The target is a response regulator from Aeromonas, or possibly a single domain of one.

Target sequence: MFDSLNIIRCFIWGSPMSFKIILADDHPLILTGIRSLIAHNQPGCEVVAEAHQVSELLNTLQQHSCDLLITDFSMPGDERSDGLTMIQQLKRDYPTLPILVLTQIHNAGILQSLLQLGVSGILLKKSGDQ

The starting design, a 70-residue minibinder, has the sequence: SKRRFKLIAGIAYALAQASGEFEEIKLNKPYAKFVEELLKKYGLNSPKESKEERAKRFNKYLRKELEKEQ

The site on the target is largely hydrophobic. It includes the strand residues Phe19, Leu68, Leu100, Leu102 and Gly121 to Lys125, together with helix residues such as Leu37, Asn41 and Leu115 and loop residues such as Asp67 and Ser120. The binder meets this surface mainly through its first helix, a short strand and the adjoining loops. All structures and binding outcomes described here are computed predictions, and none comes from an experiment. Each variant is built on, and compared with, the best design so far, called the parent.

## Variant 1: position 59

Put simply, serine in place of Asn59 is predicted to make the binder hold the target about as tightly as before. In the binder's third helix, the asparagine only grazes target Asn41 and Gln42, while the serine rests against Asn41. Either small polar residue appears to serve, and the starting design remains the parent.

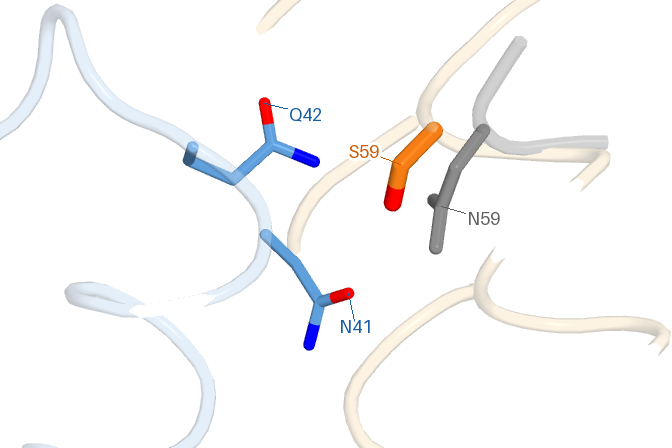
Serine (orange) in place of binder Asn59 (gray), with target Asn41 and Gln42 (blue). Here and below, any dashes link polar atoms that lie close in one sampled model; a bond that most other predictions lack is treated as absent in the text.

## Variant 2: position 25

With methionine in place of Ile25, predicted binding is better than that of the parent. In the binder's strand, isoleucine lies against target Leu123, whereas the more flexible methionine only brushes Ile122 and Leu123. Binder Arg4 also loses its salt bridge to target Asp67, and binder Ala18 its contact with target Leu37. The contacts do not explain the gain, but Met25 is carried forward.

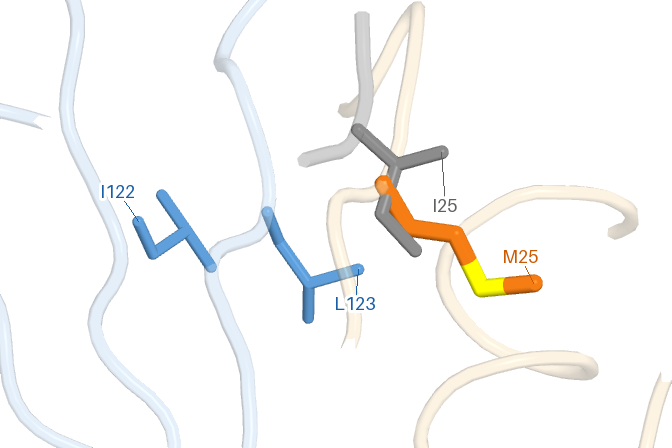
Methionine in place of binder Ile25, beside target Ile122 and Leu123.

## Variant 3: positions 3, 22 and 24

Glycine in place of Arg3, proline in place of Phe22 and leucine in place of Glu24 yield a far looser predicted binder. The loop phenylalanine lies against target Leu102, Leu123, Leu124 and Lys125, but proline makes no lasting contact. The binder shifts, losing backbone hydrogen bonds to target Lys126. Since binder position 3 has no stable contact either way and position 24 keeps its hold on target Leu124, losing the ring is the likeliest cause. The parent stands.

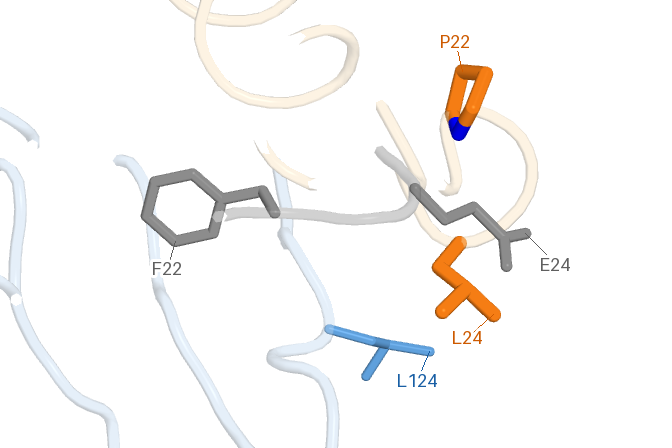
Proline and leucine in place of binder Phe22 and Glu24, with target Leu124 and the parent overlaid on the new pose.

## Variant 4: positions 22, 28 and 67

Aspartate in place of both Phe22 and Asn28, with arginine in place of Glu67, is predicted to make the binder stick much less tightly. Binder Asp22 keeps none of the ring's contacts, plausibly because a carboxylate suits a leucine-rich patch poorly, and the backbone bonds to target Lys126 again disappear. Binder Asp28 retains target Ser120 but releases Leu115 and Val119, while binder position 67 stays off the interface. The effects cannot be separated, and no change is kept.

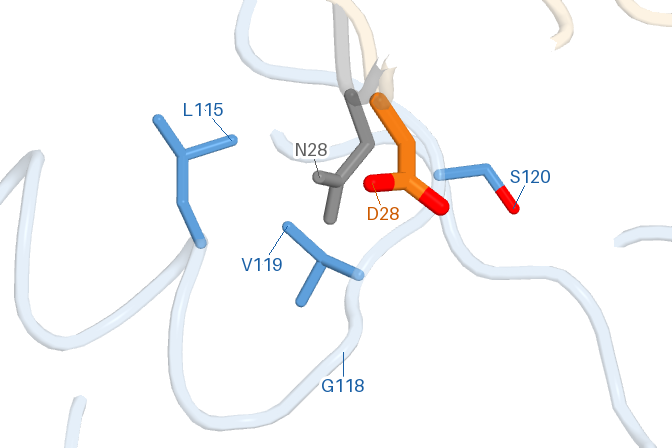
Aspartate in place of binder Asn28, near target Leu115, Val119 and Ser120.

## Variant 5: position 28

With serine in place of Asn28, computed binding is on par with that of the parent, which is retained. The loop asparagine hydrogen bonds to the backbone of target Leu115 and Val119. Serine bonds instead to the backbone of target Ser120 and preserves the main-chain pairing with that residue, suggesting that the asparagine side chain is dispensable.

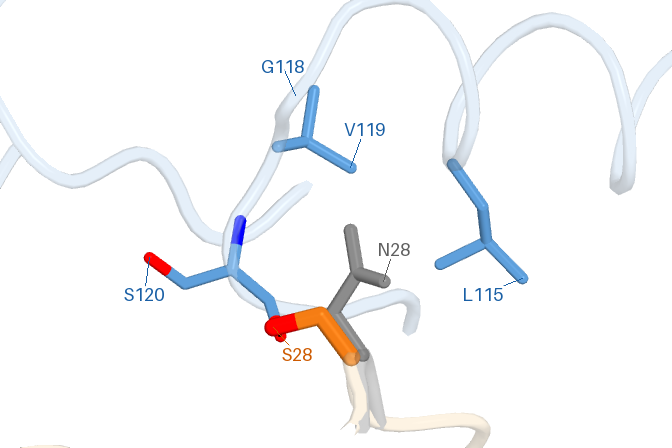
Serine in place of binder Asn28, near target Leu115, Val119 and Ser120.

## Variant 6: positions 8 and 26

Threonine in place of Ile8 and isoleucine in place of Lys26 yield a binder predicted to be equivalent to the parent. In the first helix, threonine keeps target Leu68 and Pro98 and trades Phe19 for Leu100. In the strand, isoleucine exchanges target Leu111 for Leu115 and Leu124, preserving the backbone bond to Ile122. The packing seems to be redistributed without net benefit, and the parent stays.

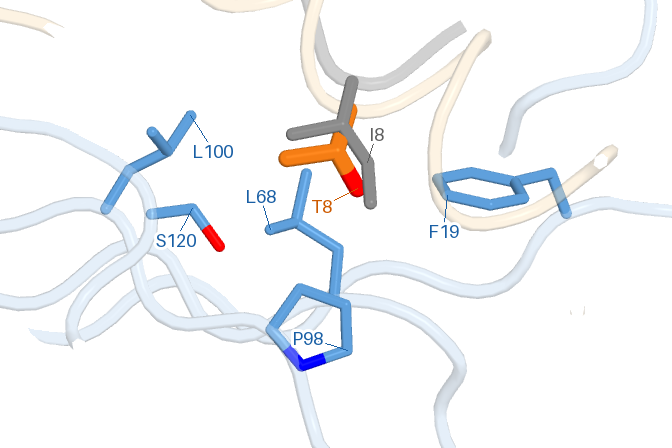
Threonine in place of binder Ile8, among target Phe19, Leu68, Pro98 and Leu100.

## Variant 7: positions 23, 26 and 63

Serine in place of Glu23, isoleucine in place of Lys26 and glutamine in place of Arg63 leave the binder's predicted grip much as before. Serine loses the glutamate's hydrogen bond to target His106 and its packing against Leu124 and Lys126, but remains paired with the Leu124 backbone. Isoleucine reaches target Leu115, and glutamine bonds to target Gln42 where arginine only skims the surface. Gains may offset losses, and the parent is unchanged.

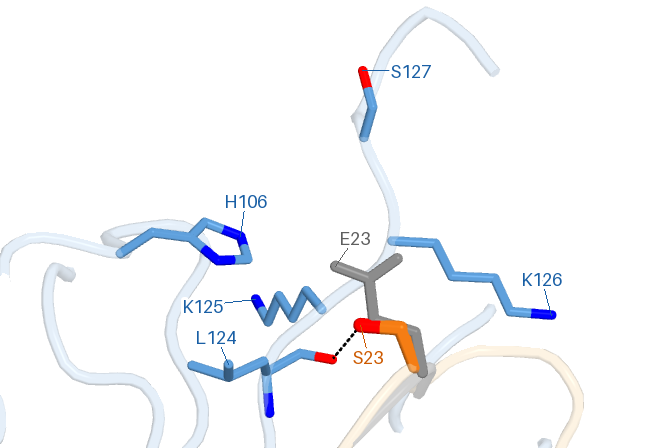
Serine in place of binder Glu23, with target His106, Leu124 and Lys126.

## Variant 8: positions 8, 26 and 38

With threonine in place of Ile8, isoleucine in place of Lys26 and methionine in place of Leu38, modelled binding is better than that of the parent. Binder Thr8 and Ile26 repeat their contacts from variant 6, so the comparison points to Met38, at least in this combination. Neither leucine nor methionine at this second-helix position touches the target consistently, so the effect is presumably indirect. All three changes are carried forward.

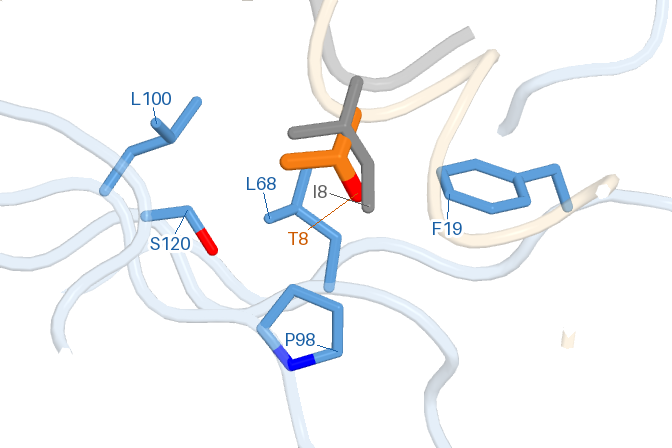
Threonine in place of binder Ile8, with target Phe19, Leu68, Pro98 and Leu100.

## Variant 9: positions 14 and 59

Leucine in place of Ala14 and serine in place of Asn59 yield a tighter predicted binder. Alanine touches only target Leu37, whereas the longer leucine extends from the first helix to Asn41 as well. Serine packs against target Asn41, replacing the asparagine's hydrogen bond to its backbone. Because that serine is neutral on the earlier parent of variant 1, fuller coverage of the target helix by leucine is the more probable explanation. Both changes enter the parent.

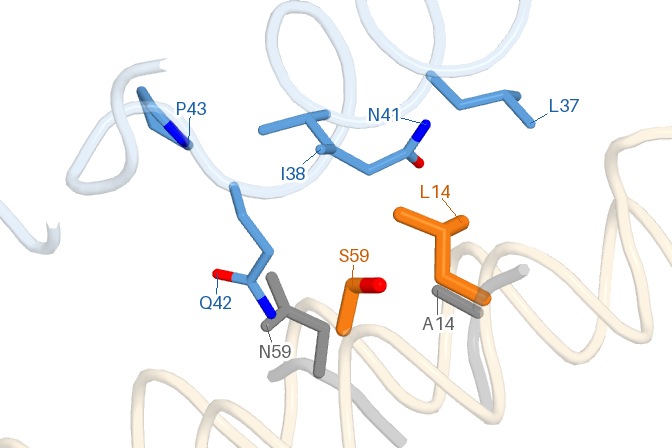
Leucine and serine in place of binder Ala14 and Asn59, near target Leu37, Asn41 and Gln42.

## Variant 10: positions 4, 7 and 12

Methionine in place of Arg4, valine in place of Leu7 and leucine in place of Ala12 are expected to make the binder stick less tightly. Methionine lacks the arginine's salt bridge to target Asp67 and hydrogen bond to the Thr96 backbone, and the shorter valine no longer reaches target Cys45. Binder Leu12 adds target Gly121 and Leu123, yet binder Thr8 loses its packing, perhaps because the added bulk displaces the helix. The changes are discarded.

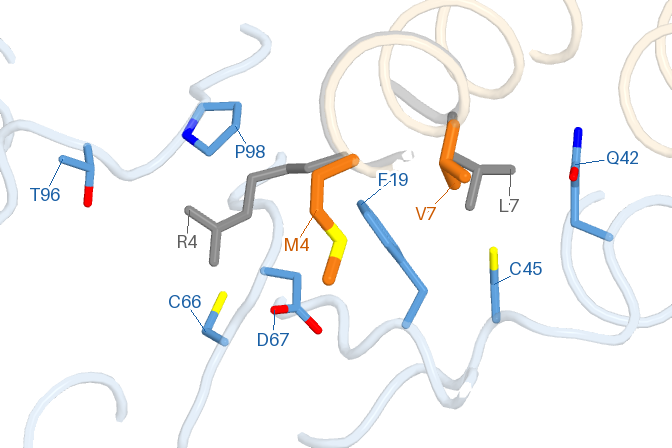
Methionine and valine in place of binder Arg4 and Leu7, with target Phe19, Cys45 and Asp67.

## Variant 11: position 28

With serine in place of Asn28, now in the current parent, predicted binding is again about level. As before, the bonds to target Leu115 and Val119 give way to one with the Ser120 backbone, and the main-chain pairing survives. The tolerance thus holds in both backgrounds, and the parent keeps Asn28.

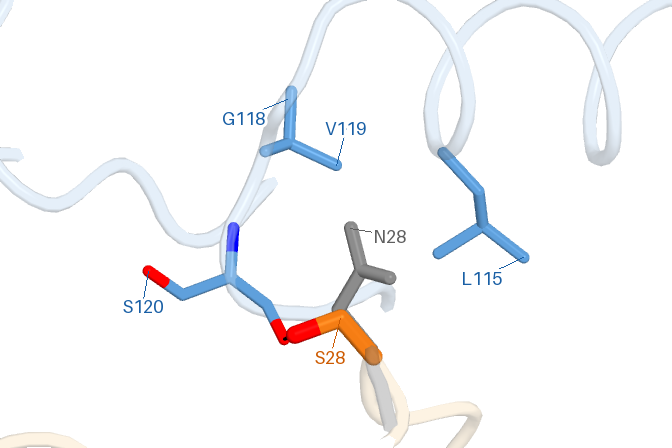
Serine in place of binder Asn28, beside target Leu115 and Gly118 to Ser120.

## Variant 12: positions 4, 8 and 27

Tryptophan in place of Arg4, proline in place of Thr8 and tyrosine in place of Leu27 yield a far looser binder in the prediction. Tryptophan forfeits the arginine's polar bonds and merely grazes target Pro98. Proline gives up target Leu68 and Leu100 and, having no amide hydrogen, may distort the binder's helix. Binder position 27 makes only glancing contact either way, so the helix changes are the likelier causes. The parent stands.

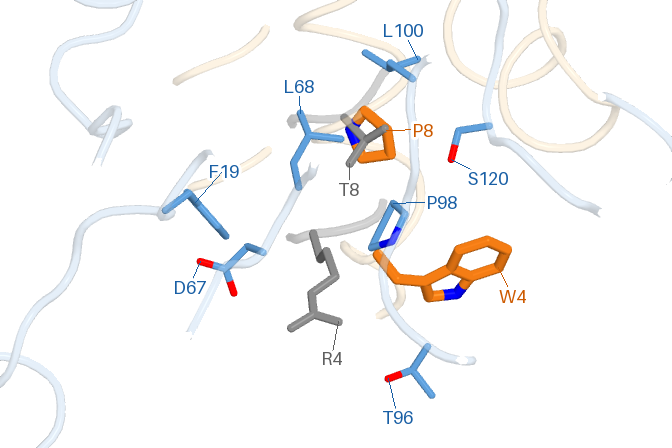
Tryptophan and proline in place of binder Arg4 and Thr8, with target Asp67, Leu68, Pro98 and Leu100.

## Variant 13: positions 16 and 22

Put simply, methionine in place of Ala16 and leucine in place of Phe22 weaken the binder's predicted hold. Leucine retains target Leu123 and Lys125 but misses Leu102 and Leu124, and methionine loses the alanine's faint contact with target Leu123. A smaller hydrophobic residue seems to replace the ring only in part, although the methionine may also contribute. Neither change is kept.

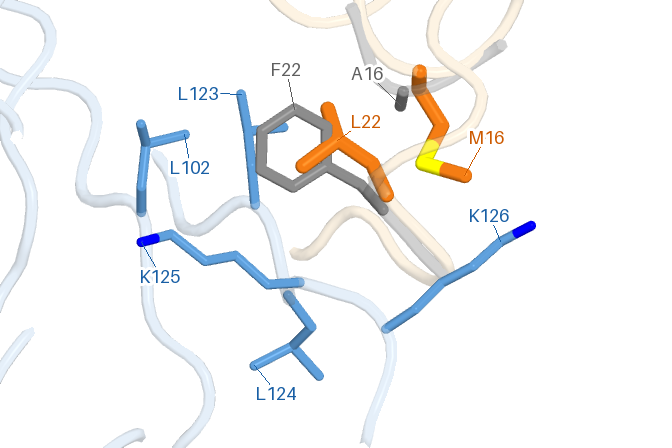
Methionine and leucine in place of binder Ala16 and Phe22, with target Leu102 and Leu123 to Lys126.

## Variant 14: positions 4 and 19

With valine in place of Arg4 and arginine in place of Ser19, computed binding is worse than that of the parent. Valine still meets target Phe19 and Pro98 but offers no polar group to Asp67 or Thr96. The new arginine finds no stable partner, where serine lightly touches target Leu37. The result is again consistent with a role for binder Arg4, and the parent is retained.

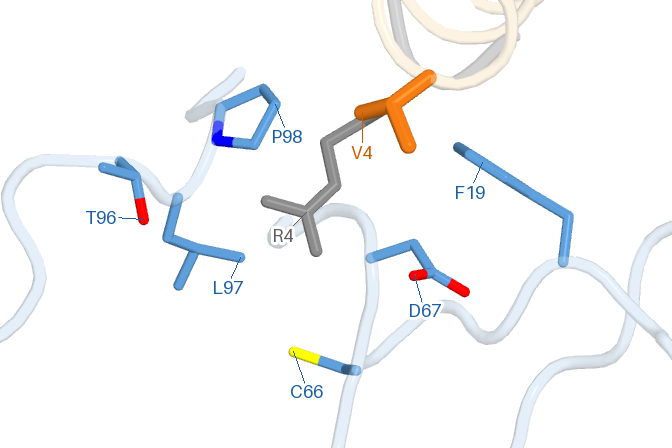
Valine in place of binder Arg4, near target Phe19, Asp67, Thr96 and Pro98.

## Variant 15: position 28

Leucine in place of Asn28 yields a binder predicted to match the parent. The contacts with target Leu115 and Val119 are lost, while the packing and backbone bond at Ser120 persist. Since both serine and leucine are tolerated, this binder position probably contributes chiefly through its main chain. The parent is unchanged.

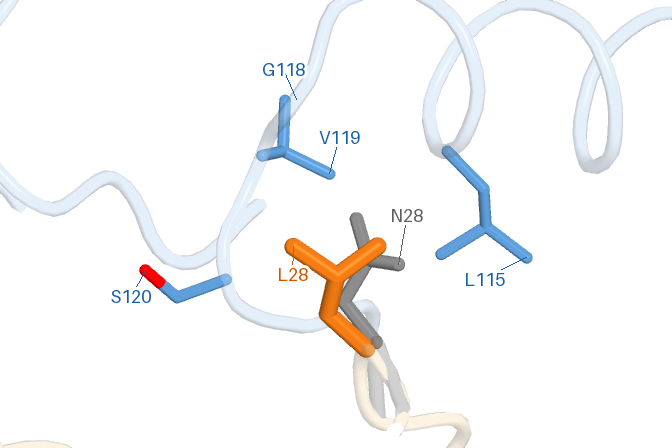
Leucine in place of binder Asn28, near target Leu115, Val119 and Ser120.

## Variant 16: positions 8 and 18

Serine in place of Thr8 and isoleucine in place of Ala18 are predicted to make the binder stick less tightly. Lacking the threonine's methyl group, serine loses target Leu100. Isoleucine touches target Leu37 just as alanine does, but binder Leu14, one turn away, loses target Leu37 and Asn41, possibly through crowding. Either change could be responsible, and neither is kept.

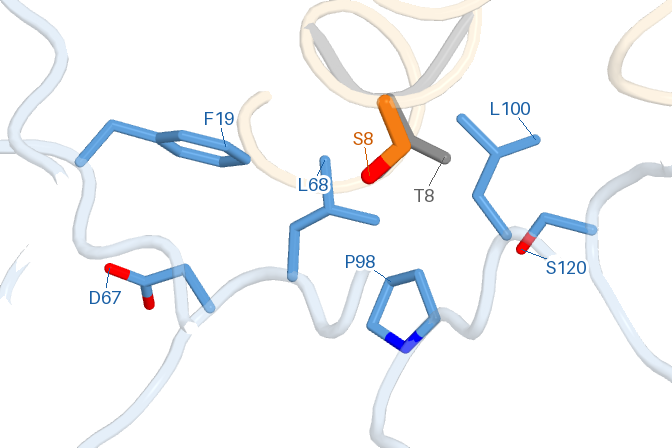
Serine in place of binder Thr8, among target Leu68, Pro98 and Leu100.

## The final design and what the target favors

The best design overall is variant 9, which is predicted to bind far better than the starting design and has a confidently modelled interface. It differs from the start by Thr8, Leu14, Met25, Ile26, Met38 and Ser59.

Final sequence: SKRRFKLTAGIAYLLAQASGEFEEMILNKPYAKFVEEMLKKYGLNSPKESKEERAKRFSKYLRKELEKEQ

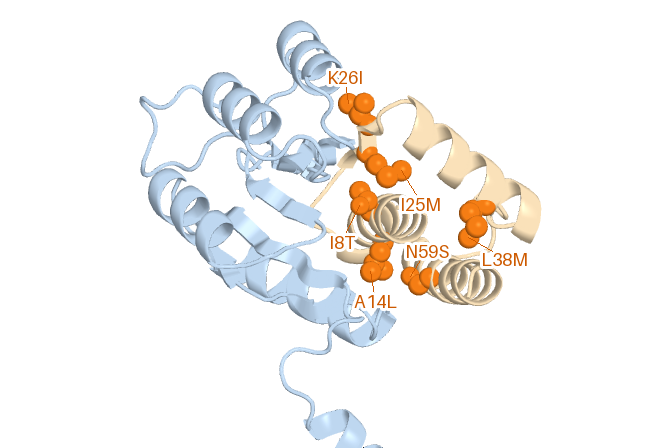
The final complex, with the target pale blue, the binder pale orange and the side chains that differ from the start as orange spheres.

The predictions favor a binder whose strand and flanking loops pair with the backbone of target Ser120, Ile122, Leu124 and Lys126. Side chains here have some freedom at binder positions 23, 26 and 28. Methionine is preferred to isoleucine at position 25 and, away from the interface, to leucine at position 38, for reasons the contacts leave open. Binder position 22 appears to need a large aromatic ring against target Leu102 and Leu123: variants with proline, aspartate or leucine all fare worse, although each carries other changes.

Along the first helix, the predictions favor arginine at binder position 4, facing target Asp67, followed by a hydrophobic face formed by binder Leu7, Ile11, Leu14 and Leu15. Threonine or isoleucine serves at position 8, and alanine at positions 12 and 18. On the evidence of combined changes, the features to avoid in this helix are a nonpolar residue at position 4, proline or serine at position 8, and added bulk at positions 12 and 18.